Mutating a nanobody against a Streptomyces lipocalin-family protein

The target is a lipocalin/fatty-acid binding family protein from Streptomyces, or possibly one domain of it.

Target sequence: MQNSKWDLASSPDDPAWDTFLTAMGVSETHRKKLAKIRPSEELRISGNVWTLTTRSELGDHEITFTLGEPVPATILYGGPDGTTVFTKDGGNKLVQTFRFEGKTATIIREYSNGRMKVSCATNGVSAERWYTGG

Starting nanobody, numbered sequentially along the chain: DVQLVESGGGSVQAGGSLRLSCAASGRTSNIDYLAWFRQAPGKEREFVVAIFRSVDLISYADSVKGRFTISVDNAKDTVYLQMNSLKPEDTAVYYCAAEVWNSSTGKWEYYWGLGTQVTVSS

Predicted structure:
Amino acid sequence: MQNSKWDLASSPDDPAWDTFLTAMGVSETHRKKLAKIRPSEELRISGNVWTLTTRSELGDHEITFTLGEPVPATILYGGPDGTTVFTKDGGNKLVQTFRFEGKTATIIREYSNGRMKVSCATNGVSAERWYTGG
Amino acid sequence: DVQLVESGGGSVQAGGSLRLSCAASGRTSNIDYLAWFRQAPGKEREFVVAIFRSVDLISYADSVKGRFTISVDNAKDTVYLQMNSLKPEDTAVYYCAAEVWNSSTGKWEYYWGLGTQVTVSS
């Protein structure tokens, strides 16, 4: 897993994604804005310090972390504050668990040649998105 | 207040097995995240394995996957690490960590044990 930059390639206006955002507590007003944007993600790794940056017309968001150590975060535009933990599963999966308001969400990023798949799940609801880049 | 106490470390020949325990005491009813880390001499502490009990998710570091198994005994508030097929590079102090809800502050708190030594001879 290496420094990389990714642009959303799947539809931002997807019913499964909207349902996931609803389960995360994102208001209809914020979900309508999110349905119109194509964010990018940048992963940077320097020793034990990882930085994940999401950029869009709605602003930039950055999380700096060490694998396995919880950090406070807001991970969604219009979403709740919580704590997040990043771990790895194999060479190509970055596993993120986010804890908020007595709930847990999982966000699994699977990196391959030119493609990153993001699988999100919380409380029985799931969505997939995918990005292109490298 | 929460305390984590590791045990089960020791010396073993390469190819051998050890089972580590991490006993939690104090305010343990709200523990969900449990993890093992290790630190070899002169190295930075590294992630080994974690379990998120509320979502039944277990994540292993690549270097231990297939050889190490985490498990939890909820009745004893104890997490275990079964280490098989041990290698000299597994030599380290092993630490248990937990994230615990604190109702007084409304925040999750992160606790570390003091560690247990594992030595694997070639």
């Amino acid at each position: 897993m290496q420094n990389s930059k990714w642009d959303l390639a799947s539809s931002p206006d997807d019913p499964a994604w909207d349902t996931f955002l609803t389960a995360m507590g994102v208001s209809e007003t914020h979900r309508k804005k999110l349905a119109k944007i194509r964010p990018s993600e940048e992963l940077r790794i320097s020793g034990n310090v990882w930085t994940l940056t999401t950029r869009s017309e709605l602003g930039d968001h950055e999380i700096t972390f060490t694998l396995g150590e919880p950090v406070p975060a807001t991970i969604l535009y219009g979403g709740p504050d919580g704590t997040t933990v990043f771990t790895k599963d194999g060479g190509n999966k970055l596993v993120q668990t986010f804890r908020f308001e007595g709930k847990t969400a999982t966000i699994i990023r699977e990196y391959s040649n030119g493609r990153m798949k993001v699988s999100c799940a919380t409380n029985g609801v799931s969505a997939e998105r995918w990005y292109t880049g490298g | 207040d929460v305390q984590l106490v590791e045990s089960g470390g020791g010396s073993v020949q390469a190819g051998g097995s050890l089972r580590l325990s991490c006993a939690a005491s104090g305010r343990t009813s709200n523990i969900d995240y449990l993890a093992w880390f290790r630190q070899a001499p002169g190295k930075e502490r590294e992630f080994v394995v974690a379990i998120f009990r509320s979502v039944d998710l277990i994540s292993y570091a690549d270097s231990v996957k297939g050889r190490f198994t985490i498990s939890v005994d909820n009745a004893k508030d104890t997490v275990y690490l079964q280490m098989n097929s041990l290698k000299p590079e597994d030599t380290a102090v092993y630490y248990c960590a937990a994230e615990v809800w604190n109702s007084s502050t409304g925040k999750w708190e992160y606790y570390w044990g003091l560690g247990t030594q594992v030595t694997v001879s070639s």

All structures and binding outcomes here come from prediction, not from measurement.

The first design combines V55P and S59D in CDR2 and comes out far behind the start in the prediction. V55 rests against the target's T104, and S59 hydrogen-bonds to its T87. Proline restricts the backbone and aspartate adds a charge, but the mutant cannot be placed reliably on the target, and the effects cannot be separated.

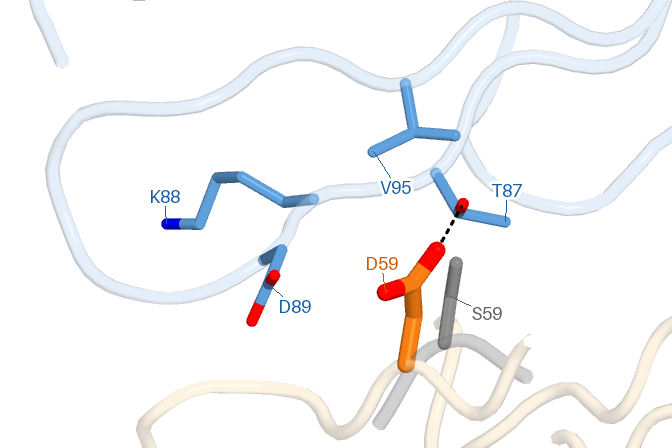
S59D near the target's T87, K88, D89 and V95, with the old side chain gray, the new one orange and target residues blue. Here and below, any dashes link polar atoms that lie close in one sampled model; only those that persist from model to model count as bonds in the text.

S103Y and W108Y, both in CDR3, together outperform the start in silico. Position 103 makes no lasting contact with either side chain. At 108, tryptophan lies against the target's R99, while tyrosine also reaches T83. The smaller ring may fit better, though this design cannot divide the credit. Both mutations are carried forward.

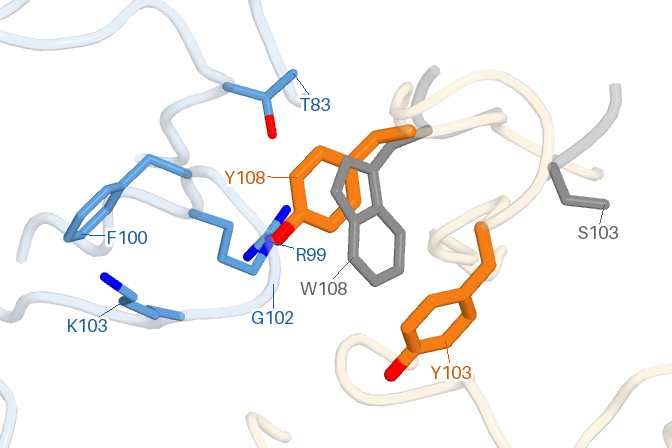
W108Y and S103Y with the target's T83, R99, F100, G102 and K103.

Y33F, in CDR1, is predicted to impair binding severely relative to the best design so far. Y33 sits against the target's P70 and V85 and hydrogen-bonds to the backbone of G68. With phenylalanine, no dependable complex emerges. Since only the hydroxyl is removed, that hydrogen bond probably anchors the nanobody.

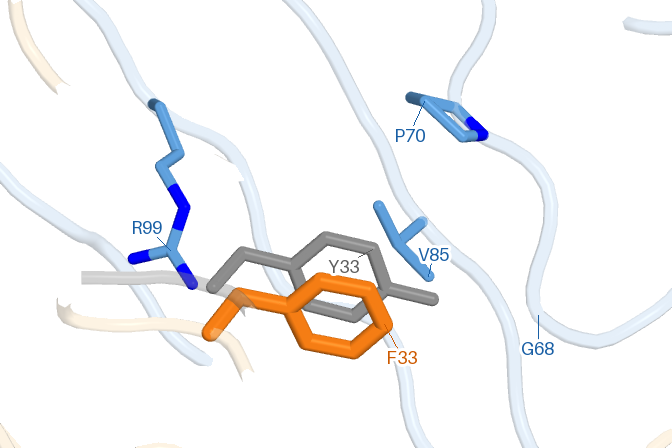
Y33F beside the target's G68, P70, V85 and R99.

With W101Y in CDR3, the modelled interaction gets much stronger. Both rings lie against E101 and G102 in a target loop, so their own contacts do not explain the gain. Tyrosine may let the rest of CDR3 settle more closely. This becomes the best design so far.

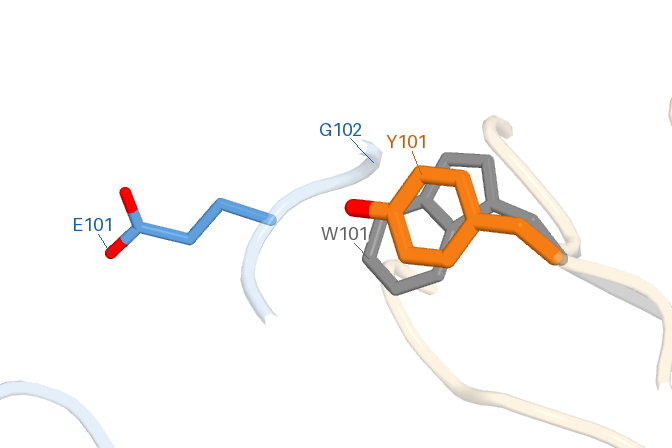
W101Y next to the target's E101 and G102.

Y108Q underperforms in silico. In the best design so far, Y108 now contacts the target's T83, R99 and F100 and hydrogen-bonds to the backbone of F100 and G102. Glutamine keeps only the contacts with T83 and R99, and the nanobody's E99 loses its hydrogen bond to T83. A flexible amide seems a poor substitute for a rigid polar ring here.

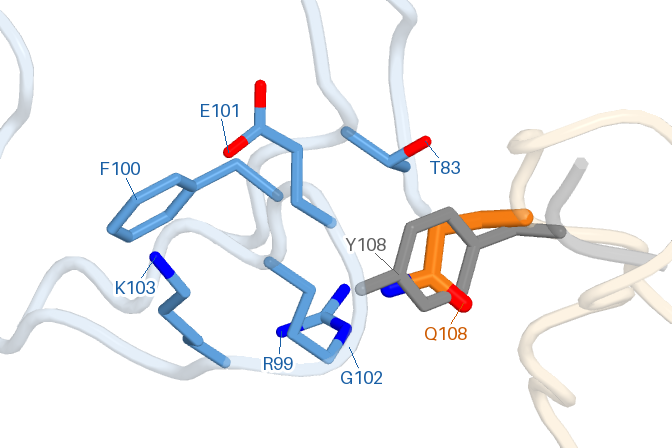
Y108Q among the target's T83, R99 and loop residues F100 to K103.

The next design carries Y101N and comes out behind in the prediction. Where tyrosine covers the target's E101 and G102, asparagine only grazes G102. The nanobody's Y108 also loses its contact with F100 and its hydrogen bonds to the target backbone, suggesting that the ring at 101 helps position it.

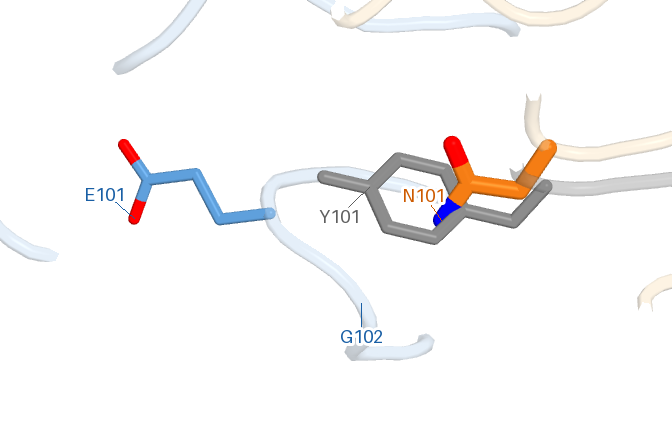
Y101N alongside the target's E101 and G102.

D32S, in CDR1, is predicted to be deleterious. D32 forms a salt bridge with the target's R99 in the starting model, but only brushes R99 and T104 in the best design so far. Serine stays marginally in touch with R99, and the nanobody's E99 loses contact with the target's P70. A negative charge near the arginine may help even without a steady bridge.

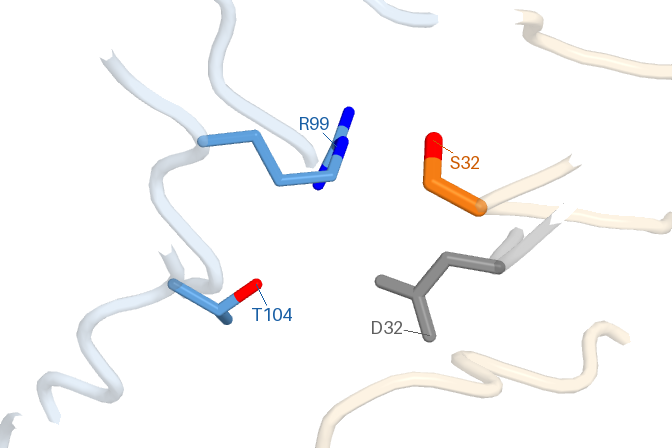
D32S near the target's R99 and T104.

Y108H is predicted to be roughly neutral. Histidine keeps tyrosine's contacts with the target's R99 and F100 and the backbone hydrogen bonds to F100 and G102, adding another to E101. It gives up T83, which the nanobody's Y110 now touches, while the nanobody's E99 loses its P70 contact and T83 hydrogen bond. Gains and losses appear to cancel, and Y108 stays.

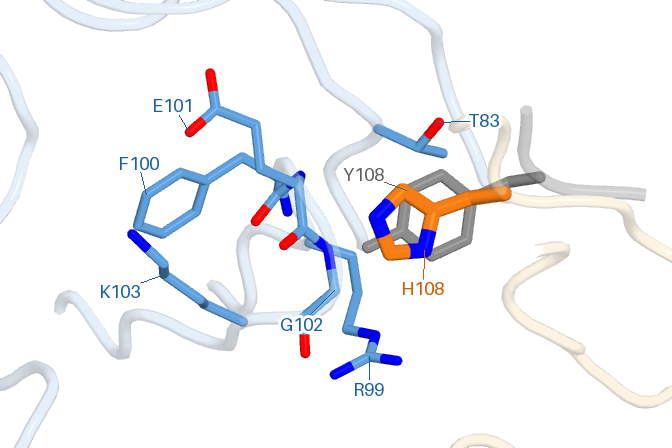
Y108H with the target's T83, R99 and F100 to K103.

When V55S is paired with Y108D, the modelled interaction gets much weaker, and the nanobody has no credible placement. Serine removes nonpolar surface that meets the target's T104 and T106. Aspartate replaces the ring at 108 with a short acidic group near the target's E101. Either change could be responsible.

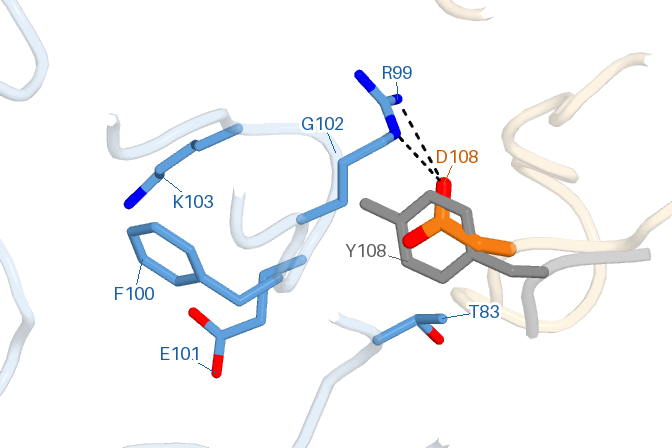
Y108D amid the target's T83, R99 and F100 to K103.

Y108W together with Y110L, also in CDR3, comes out about level with the best design so far in the prediction. Tryptophan touches the target's R99 and G102 but lacks tyrosine's backbone hydrogen bonds. Leucine preserves the contact of position 110 with the target's P70, and the nanobody's D32 gains a hydrogen bond to T104. Neither mutation is kept.

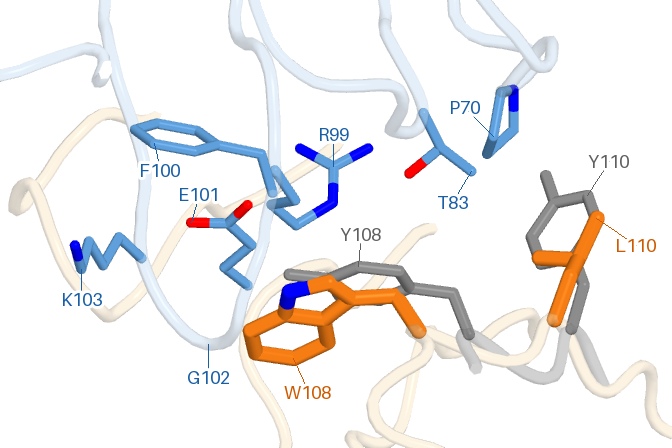
Y108W and Y110L with the target's P70, T83, R99 and F100 to K103.

On its own, Y108W underperforms by a wide margin in silico. Tryptophan retains only the target's R99. The nanobody's E99 loses its hydrogen bond to T83 and its Y101 slips off E101, although Y110 gains contact with E69 and a hydrogen bond to the G68 backbone. Comparison with the previous design suggests that Y110L compensates for tryptophan, perhaps by leaving the bulky ring more room.

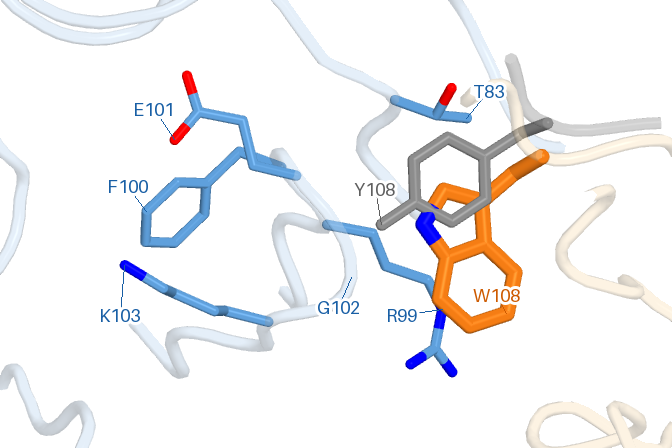
Y108W set against the target's T83, R99 and F100 to K103.

A design with E99H and Y101S in CDR3 falls far behind in the prediction. The nanobody's E99 touches the target's P70, hydrogen-bonds to T83 and forms a salt bridge with R99, whereas histidine keeps only P70. Serine at 101 leaves the target's E101 and G102 and merely skims R99. The nanobody's Y33 also loses P70 and its Y108 loses F100, while D62 gains a hydrogen bond to the G90 backbone. Losing the charge and losing the ring may both matter, but their shares are unknown.

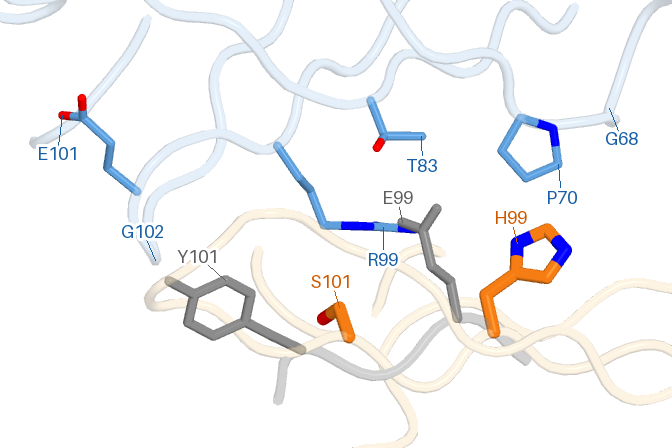
E99H and Y101S near the target's G68, P70, T83, R99, E101 and G102.

Y33D is predicted to be strongly deleterious, and again no trustworthy complex forms. Aspartate has no ring to lay against the target's P70 and V85, and is probably too short to reach the G68 backbone. Taken with Y33F, this suggests that the site needs a hydrogen-bond donor held at tyrosine's length.

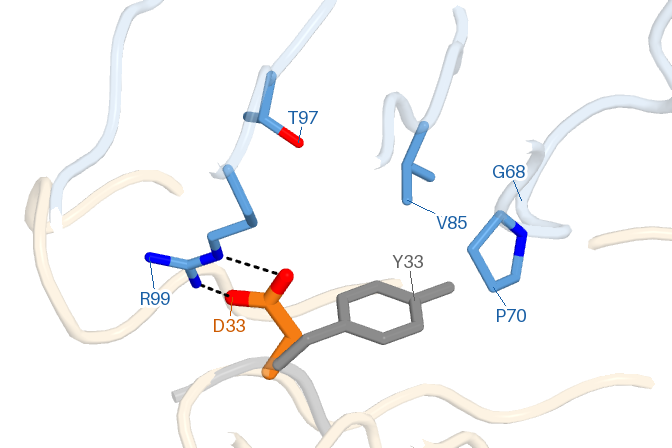
Y33D with the target's G68, P70, V85, T97 and R99.

N102S, in CDR3, is predicted to impair binding. Neither asparagine nor serine touches the target consistently, so contacts offer no explanation. Asparagine might support the shape of the loop that carries Y101 and Y108.

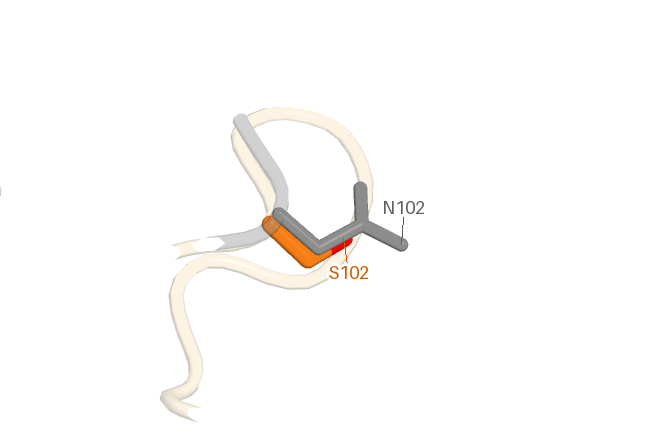
N102S, with no target residue close enough to be drawn.

T28I, in CDR1, comes out ahead in the prediction and is kept. Neither side chain makes lasting contact with the target, but the nanobody's E99 now lies against the target's T83 and hydrogen-bonds to R99 through its own backbone. The benefit is presumably indirect, perhaps from a shift in the neighboring loops.

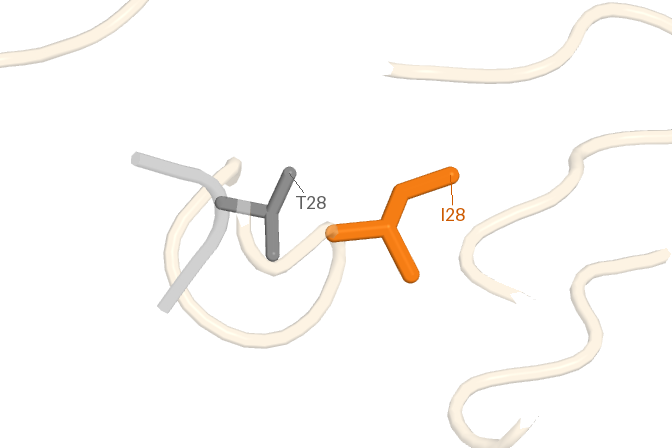
T28I, with no target residue near enough to show.

This last design is the best overall. It carries T28I, W101Y, S103Y and W108Y, has a confidently modelled interface, and far outperforms the start in silico.

Final nanobody: DVQLVESGGGSVQAGGSLRLSCAASGRISNIDYLAWFRQAPGKEREFVVAIFRSVDLISYADSVKGRFTISVDNAKDTVYLQMNSLKPEDTAVYYCAAEVYNYSTGKYEYYWGLGTQVTVSS

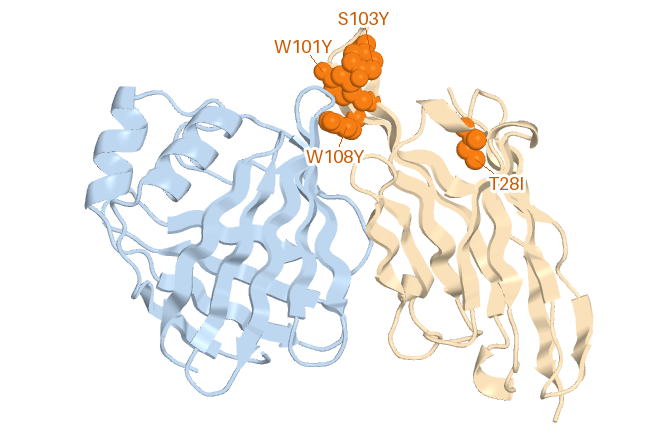
The final complex, with the target pale blue, the nanobody pale orange and the side chains that differ from the start as orange spheres.

Against this target, the predictions favor tyrosine at nanobody position 33, where it covers the target's P70 and V85 and bonds to the G68 backbone. They favor tyrosine at 101 against the target's E101 and G102, and a modest polar ring at 108, tyrosine or histidine, that can lie on R99 and hydrogen-bond to the adjoining loop backbone. Acidic side chains at 32 and 99 appear to suit the target's R99, though the nanobody's E99 is never changed alone. Away from the interface, isoleucine at 28 and asparagine at 102 are preferred.

The rest of the modelled interface is retained without being tested one residue at a time. The nanobody's F37, F47, F52, V55 and Y110 supply nonpolar surface, E44, S54 and S59 supply hydrogen bonds, and R45, D62 and K65 pair with the target's E69, K88 and D89, respectively.

The predictions argue against phenylalanine or aspartate at 33, serine at 32, a small polar residue or tryptophan at 101, and glutamine at 108. They also disfavor tryptophan at 108 while tyrosine remains at 110.